Q: The target is a Chryseobacterium nuclease of the HNH/ENDO VII superfamily with a conserved AHH motif, or possibly one domain of it: MAKEFEQAHHLIPIELITNQKVGEFIRKAINGGFEFNGKINAKWLKQFSSKFEHLKDGVHASHPQYTNRVVDFIENTVKTELGKSLSQVSKQEAKEVLEIVSQSLDEIITVNKNMKINDIIF

The starting binder is a nanobody: QVQLVESGGGLVQAGGSLRLSCAASGFTFPPILEYWYRQAPGKEREWVAAINTINGRIEYADSVKGRFTISRDNAKNTVYLQMNSLKPEDTAVYYCYVHQRGGYWGQGTQVTVSA

The two are predicted to dock like this:
Amino acid sequence: MAKEFEQAHHLIPIELITNQKVGEFIRKAINGGFEFNGKINAKWLKQFSSKFEHLKDGVHASHPQYTNRVVDFIENTVKTELGKSLSQVSKQEAKEVLEIVSQSLDEIITVNKNMKINDIIF
Amino acid sequence: QVQLVESGGGLVQAGGSLRLSCAASGFTFPPILEYWYRQAPGKEREWVAAINTINGRIEYADSVKGRFTISRDNAKNTVYLQMNSLKPEDTAVYYCYVHQRGGYWGQGTQVTVSA
Repeated sequence: MAKEFEQAHHLIPIELITNQKVGEFIRKAINGGFEFNGKINAKWLKQFSSKFEHLKDGVHASHPQYTNRVVDFIENTVKTELGKSLSQVSKQEAKEVLEIVSQSLDEIITVNKNMKINDIIF
Repeated sequence: QVQLVESGGGLVQAGGSLRLSCAASGFTFPPILEYWYRQAPGKEREWVAAINTINGRIEYADSVKGRFTISRDNAKNTVYLQMNSLKPEDTAVYYCYVHQRGGYWGQGTQVTVSA
């Protein structure tokens, strides 16, 4: 049962819900229907993988480079997709942007599976 | 439909140079991220260089830093890898990876560096 050692991890880290730059945007997206704890924001990883060991408690900032890049990636995605500031988007737009972000992070991590999470450039 | 066309590979002597190109078409918007990877026979695919087209960030693997340069021509929607001071250990199939909402891989181009 190889999968019994894997756990679902947040692609957009849970600590960002209260982040000063993107927290309000993420809460808006959740209110618009973004499934923060759903499959779209989950990645299954082995519990012993050092790549995501810092996500064990969900609120630790043990991967500050990854988390900071996710903040930048959200801001950049709003800019490229909508041409707006974070505060100017609707709940539905915020939901759609976070879906794009989660799907993008899933692919980026997959293509860089042999790198530590903080080393992945995006 | 999205297409990536890689070119510029070939056979070169150690110390020589090659310029790889990855021409992208079929995207509505410019790609957000562009990576170069390489894979030598019997080895895992390894990351070589990255460019983030939004913020201009460029990074290189330590093994190629100072010898390789990633760049982009926005008008042609083409990313380049200038490879100077080539070594036999640079022999590999080189792949471009382009990210725009989803990821796309090129077909790969062979680089062979002879002693």

Where do they meet?

A: The site spans the target's helical residues from Arg69 to Asn112, plus Asn114, Met115, Ile121 and Phe122 in loops. Numbering is sequential along each chain, not an antibody scheme. All structures and binding effects here are computed, not measured.

Q: Should the binder variant p.Leu33Ser + p.His99Asp bind worse than the starting design?

A: Yes, it is predicted to be far worse, with no reliable pose. In CDR1, Leu33 packs against the target's Ile108 and Phe122, while His99 in CDR3 hydrogen-bonds to its Ser104 and lies against its Glu107. Serine offers little hydrophobic surface and aspartate may repel the glutamate, so either could be responsible.

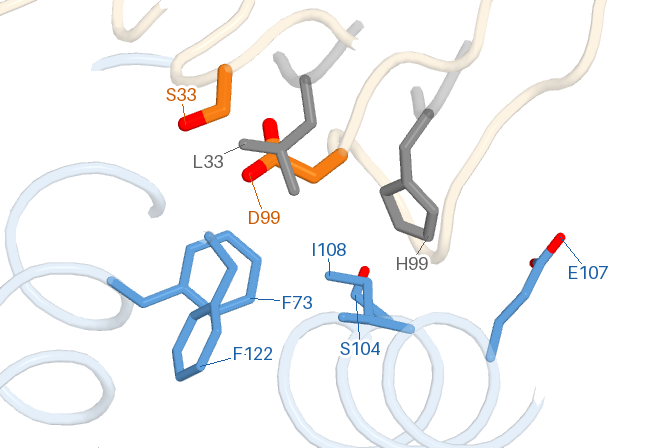
Binder substitutions p.Leu33Ser + p.His99Asp near target Ser104, Glu107, Ile108 and Phe122, with old side chains gray, new ones orange and target residues blue. Dashes in these pictures mark polar contacts in a single prediction; only those that persist from model to model count as bonds in the text.

Q: If p.Tyr97Asn were the only difference, would binding remain the same?

A: No, predicted binding falls sharply, and the pose becomes uncertain. Tyr97 in CDR3 covers the target's Val111, a job for which asparagine is probably too small and polar.

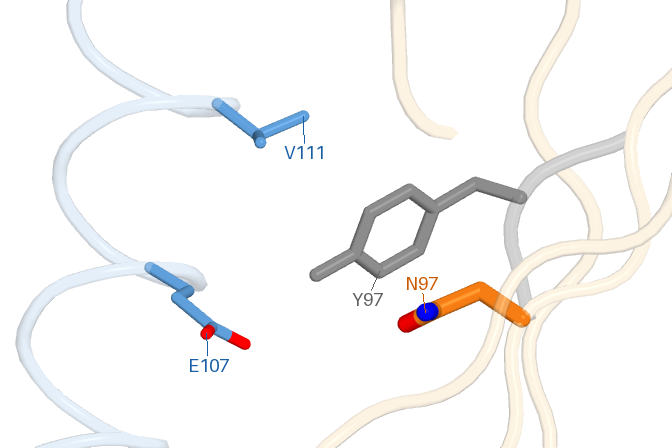
Binder p.Tyr97Asn near target Glu107 and Val111.

Q: Tell me plainly whether p.Gly102Arg helps or harms.

A: It helps in the prediction and becomes the running best. Both glycine and arginine at this CDR3 position only graze the target's Glu107. A positive charge may suit that acidic neighbor, but no salt bridge appears to explain the gain.

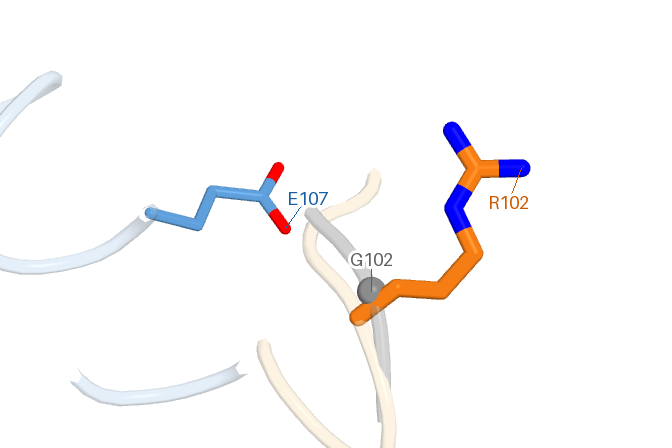
Binder p.Gly102Arg near target Glu107.

Q: Should p.Phe29Ser + p.Glu34Met bind worse than the running best?

A: Yes, it is expected to be worse. In CDR1, Phe29 rests on the target's Thr80, whereas serine makes no lasting contact. Position 34 has no stable contact either way, but neighboring Leu33 loses the target's Ile108. The two substitutions' effects cannot be separated.

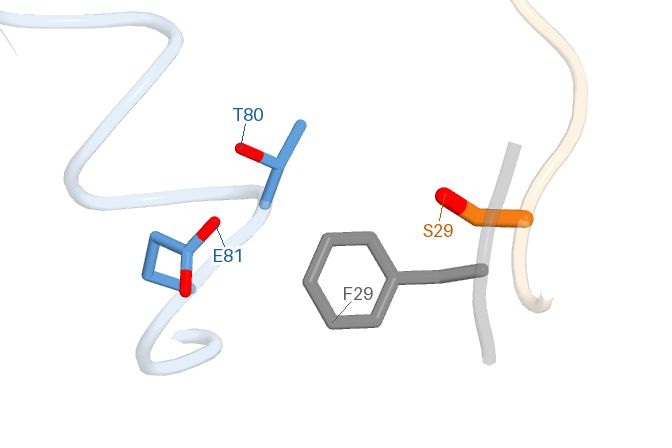
Binder p.Phe29Ser near target Thr80 and Glu81.

Q: With p.Leu33Arg alone, would binding stay the same?

A: No, modelled binding decreases. Arginine keeps the target's Phe122 and reaches its Phe73, but gives up its Ile108. This hydrophobic patch probably suits leucine better than a charged side chain.

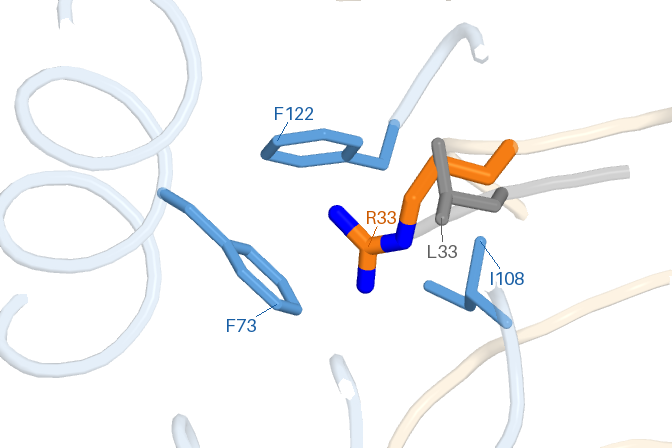
Binder p.Leu33Arg near target Phe73, Ile108 and Phe122.

Q: Does p.Tyr35Arg help or harm?

A: It harms predicted binding greatly, leaving no dependable pose. Tyr35 in CDR1 both lies against the target's Ile121 and hydrogen-bonds to its backbone. Arginine can donate hydrogen bonds, but probably cannot reproduce that fit.

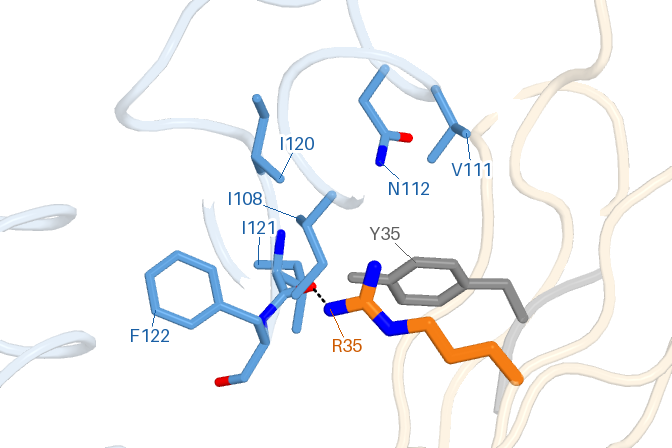
Binder p.Tyr35Arg near target Ile108, Val111, Asn112 and Ile121.

Q: Should we expect p.Gly103Asn to bind worse than the running best?

A: Yes, far worse, and the prediction settles on no clear pose. Gly103 in CDR3 hydrogen-bonds through its backbone to the target's Glu107. A side chain may crowd that approach or disfavor a backbone shape that glycine allows.

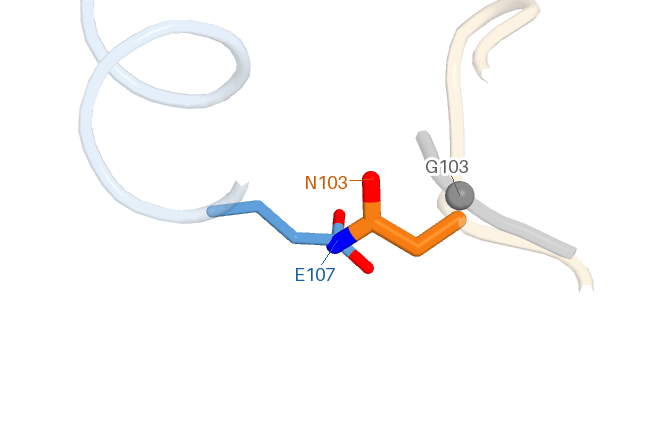
Binder p.Gly103Asn, laid onto the earlier design's pose, near target Glu107.

Q: If only p.Arg57Gln differed, would binding be unchanged?

A: Yes, predicted binding is about the same, so Arg57 stays. This CDR2 arginine sits near the target's like-charged Arg69. Glutamine removes that pairing and brushes the target's Arg69 and Ile121, while binder Ile54 picks up the target's Thr80. Any repulsion seems to cost little overall.

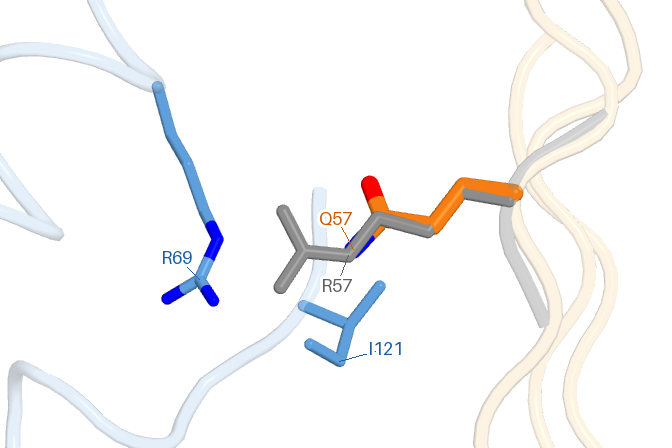
Binder p.Arg57Gln near target Arg69 and Ile121.

Q: Plainly, does p.Ile54Val + p.Asn55Asp help or harm?

A: The pair is predicted to help and joins Arg102 in the running best. In CDR2, valine keeps isoleucine's packing on the target's Asn76, which Asp55 lightly touches where asparagine had no lasting contact. Binder Arg57 also gains a hydrogen bond to the backbone of the target's Phe122. The loop may sit better, though neither substitution can take sole credit.

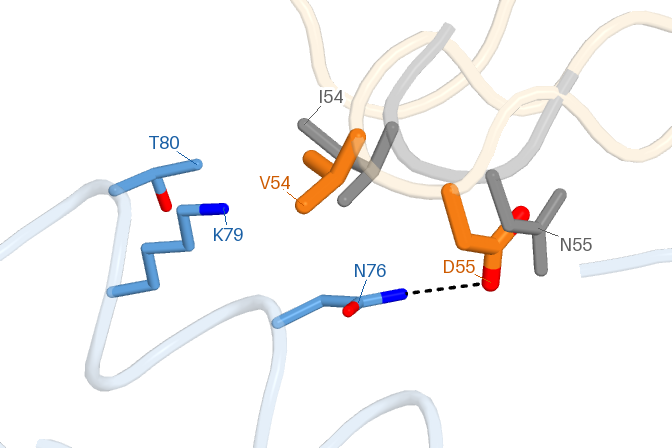
Binder p.Ile54Val + p.Asn55Asp near target Asn76, Lys79 and Thr80.

Q: Should p.Tyr97Thr + p.Arg102Gly bind worse than that?

A: Yes, it is predicted to be far worse, without a trustworthy pose. It removes the ring covering the target's Val111 and undoes the favorable arginine near its Glu107. The starting design has a pose with Gly102, so the ring's loss is the likelier cause, as with Asn97.

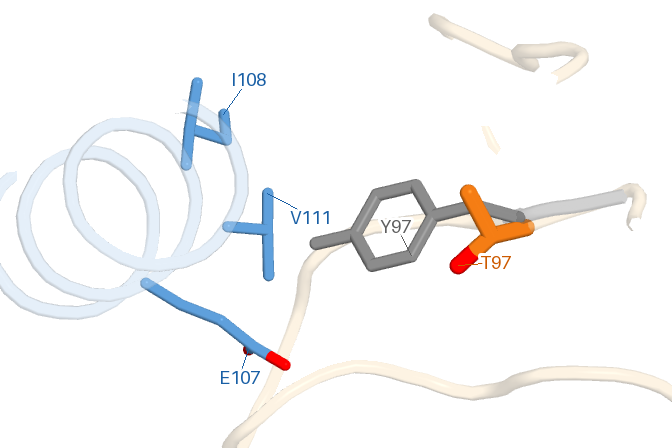
Binder p.Tyr97Thr, laid onto the earlier design's pose, near target Glu107, Ile108 and Val111.

Q: Would binding remain the same with p.Glu59Trp + p.Arg102Lys?

A: Yes, about the same by prediction, and neither is kept. Tryptophan at CDR2 position 59 packs on the target's Ile121 as glutamate does, and lysine grazes its Glu107 as arginine does. Binder Arg57 leaves the target's Arg69 and Phe122 for a salt bridge with its Asp72. Binder Tyr37 gains the target's Val111, while Leu33 loses the target's Ile108. These shifts may cancel.

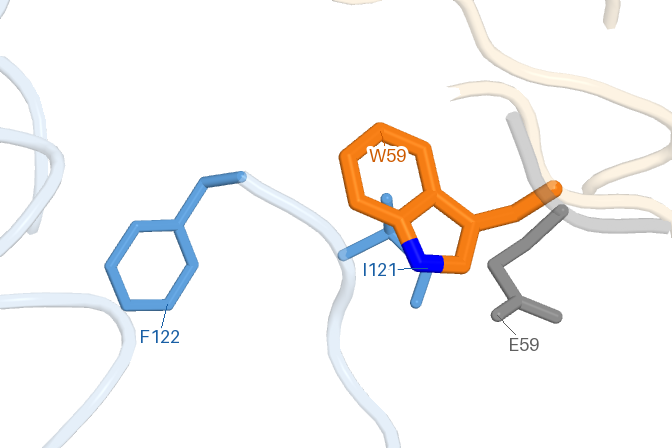
Binder p.Glu59Trp near target Ile121 and Phe122.

Q: Is p.Phe29Thr a help or a harm?

A: Neither, really, in the prediction, so it is not carried forward. Threonine only skims the target's Thr80, where phenylalanine packs. The ring seems dispensable, so its loss alone may not explain the earlier Ser29 variant.

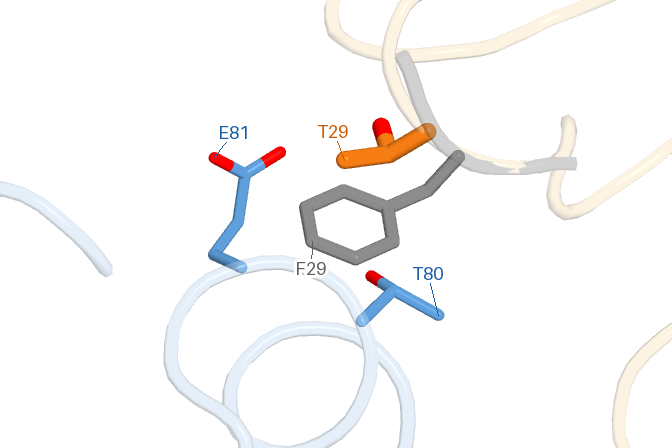
Binder p.Phe29Thr near target Thr80 and Glu81.

Q: Should p.Ala50Gly bind worse than the running best?

A: No, it is expected to be about the same, and Ala50 stays. This CDR2 methyl group's contact with the target's Ile121 disappears, while binder Phe29 gains the target's Glu81. The methyl contact appears minor or replaceable.

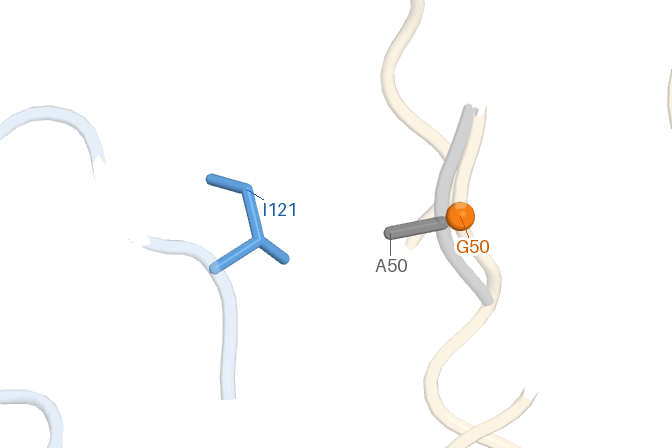
Binder p.Ala50Gly near target Ile121.

Q: If p.Phe29Leu + p.Ile32Met were the only differences, would binding stay the same?

A: No, predicted binding increases, making this the running best. In CDR1, Met32 keeps isoleucine's contacts with the target's Phe73 and Thr80 and adds its Asn76 and Thr77. Leu29 merely brushes the target's Thr80 and Glu81, and binder His99 stops packing on the target's Glu107. Flexible methionine plausibly follows the helix surface better, but it is not tested alone.

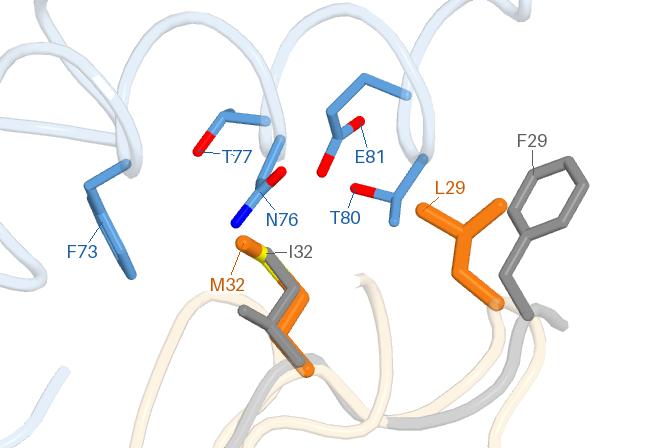
Binder p.Phe29Leu + p.Ile32Met near target Phe73, Asn76, Thr77, Thr80 and Glu81.

Q: Tell me whether p.Glu59Met + p.Gly103Ala helps or harms.

A: It is predicted to harm greatly, which the contacts do not explain. Met59 still packs on the target's Ile121, and Ala103 keeps the backbone hydrogen bond to its Glu107 and even adds packing. Given the results with Trp59 and Asn103, losing glycine is the stronger suspect.

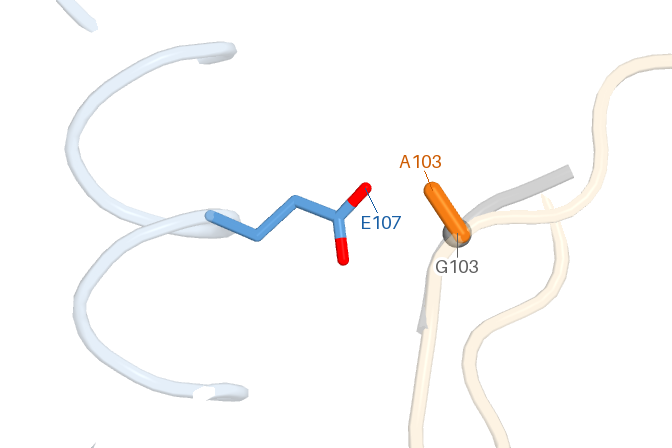
Binder p.Gly103Ala near target Glu107.

Q: Should p.Tyr35Phe + p.Arg101Lys bind worse than the running best?

A: Yes, worse in the prediction. Without the hydroxyl, Phe35 loses the hydrogen bond to the target's Ile121 and hardly touches it, while Leu33 loses the target's Ile108. In CDR3, Lys101 keeps arginine's salt bridge to the target's Glu81 and backbone hydrogen bond to its Ser104, and adds packing on its Ile100. Binder Tyr37, His99 and Gln100 gain contacts too, without compensating. The missing hydroxyl is the likelier cause, though it is not isolated.

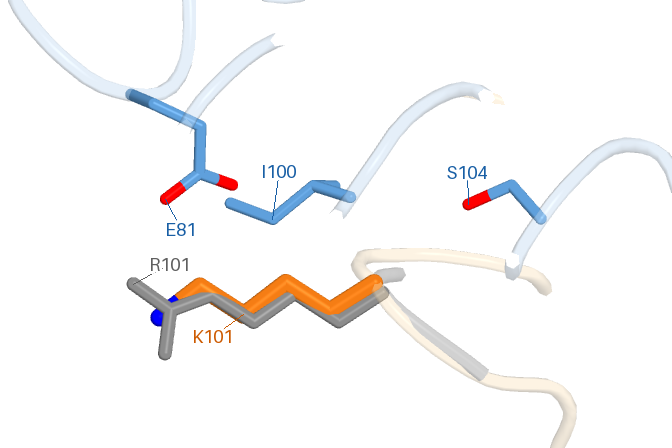
Binder p.Arg101Lys near target Glu81, Ile100 and Ser104.

Q: Which design is best overall?

A: The one carrying p.Phe29Leu + p.Ile32Met + p.Ile54Val + p.Asn55Asp + p.Gly102Arg. It is predicted to bind far better than the start, with a confidently modelled interface in which binder Asp55 hydrogen-bonds to the target's Asn76.

Its sequence is: QVQLVESGGGLVQAGGSLRLSCAASGFTLPPMLEYWYRQAPGKEREWVAAINTVDGRIEYADSVKGRFTISRDNAKNTVYLQMNSLKPEDTAVYYCYVHQRRGYWGQGTQVTVSA

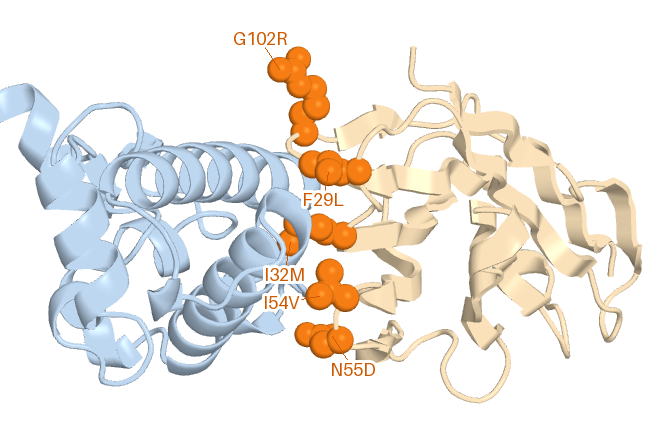
The whole final complex, with the target pale blue, the binder pale orange and side chains that differ from the start as orange spheres.

Q: What does this target want from a binder?

A: The predictions favor hydrophobic cover anchored by well-placed hydrogen bonds. On the binder, they favor Leu33 against the target's Ile108 and Phe122, Tyr35 with its hydroxyl at the target's Ile121 backbone, and an aromatic residue at 97 over the target's Val111. In CDR3, the best design keeps His99 by the target's Ser104, a positive residue at 101 for its Glu81, and Arg102 and Gly103 beside its Glu107. Along the target's helix around Asn76, the favored combinations are Met32 with Leu29, and Val54 with Asp55.

Binder positions 29, 50 and 57 appear to tolerate some change. The predictions argue against arginine at 33 or 35, small polar residues at 97 and, probably, any side chain at 103, even one that adds contact.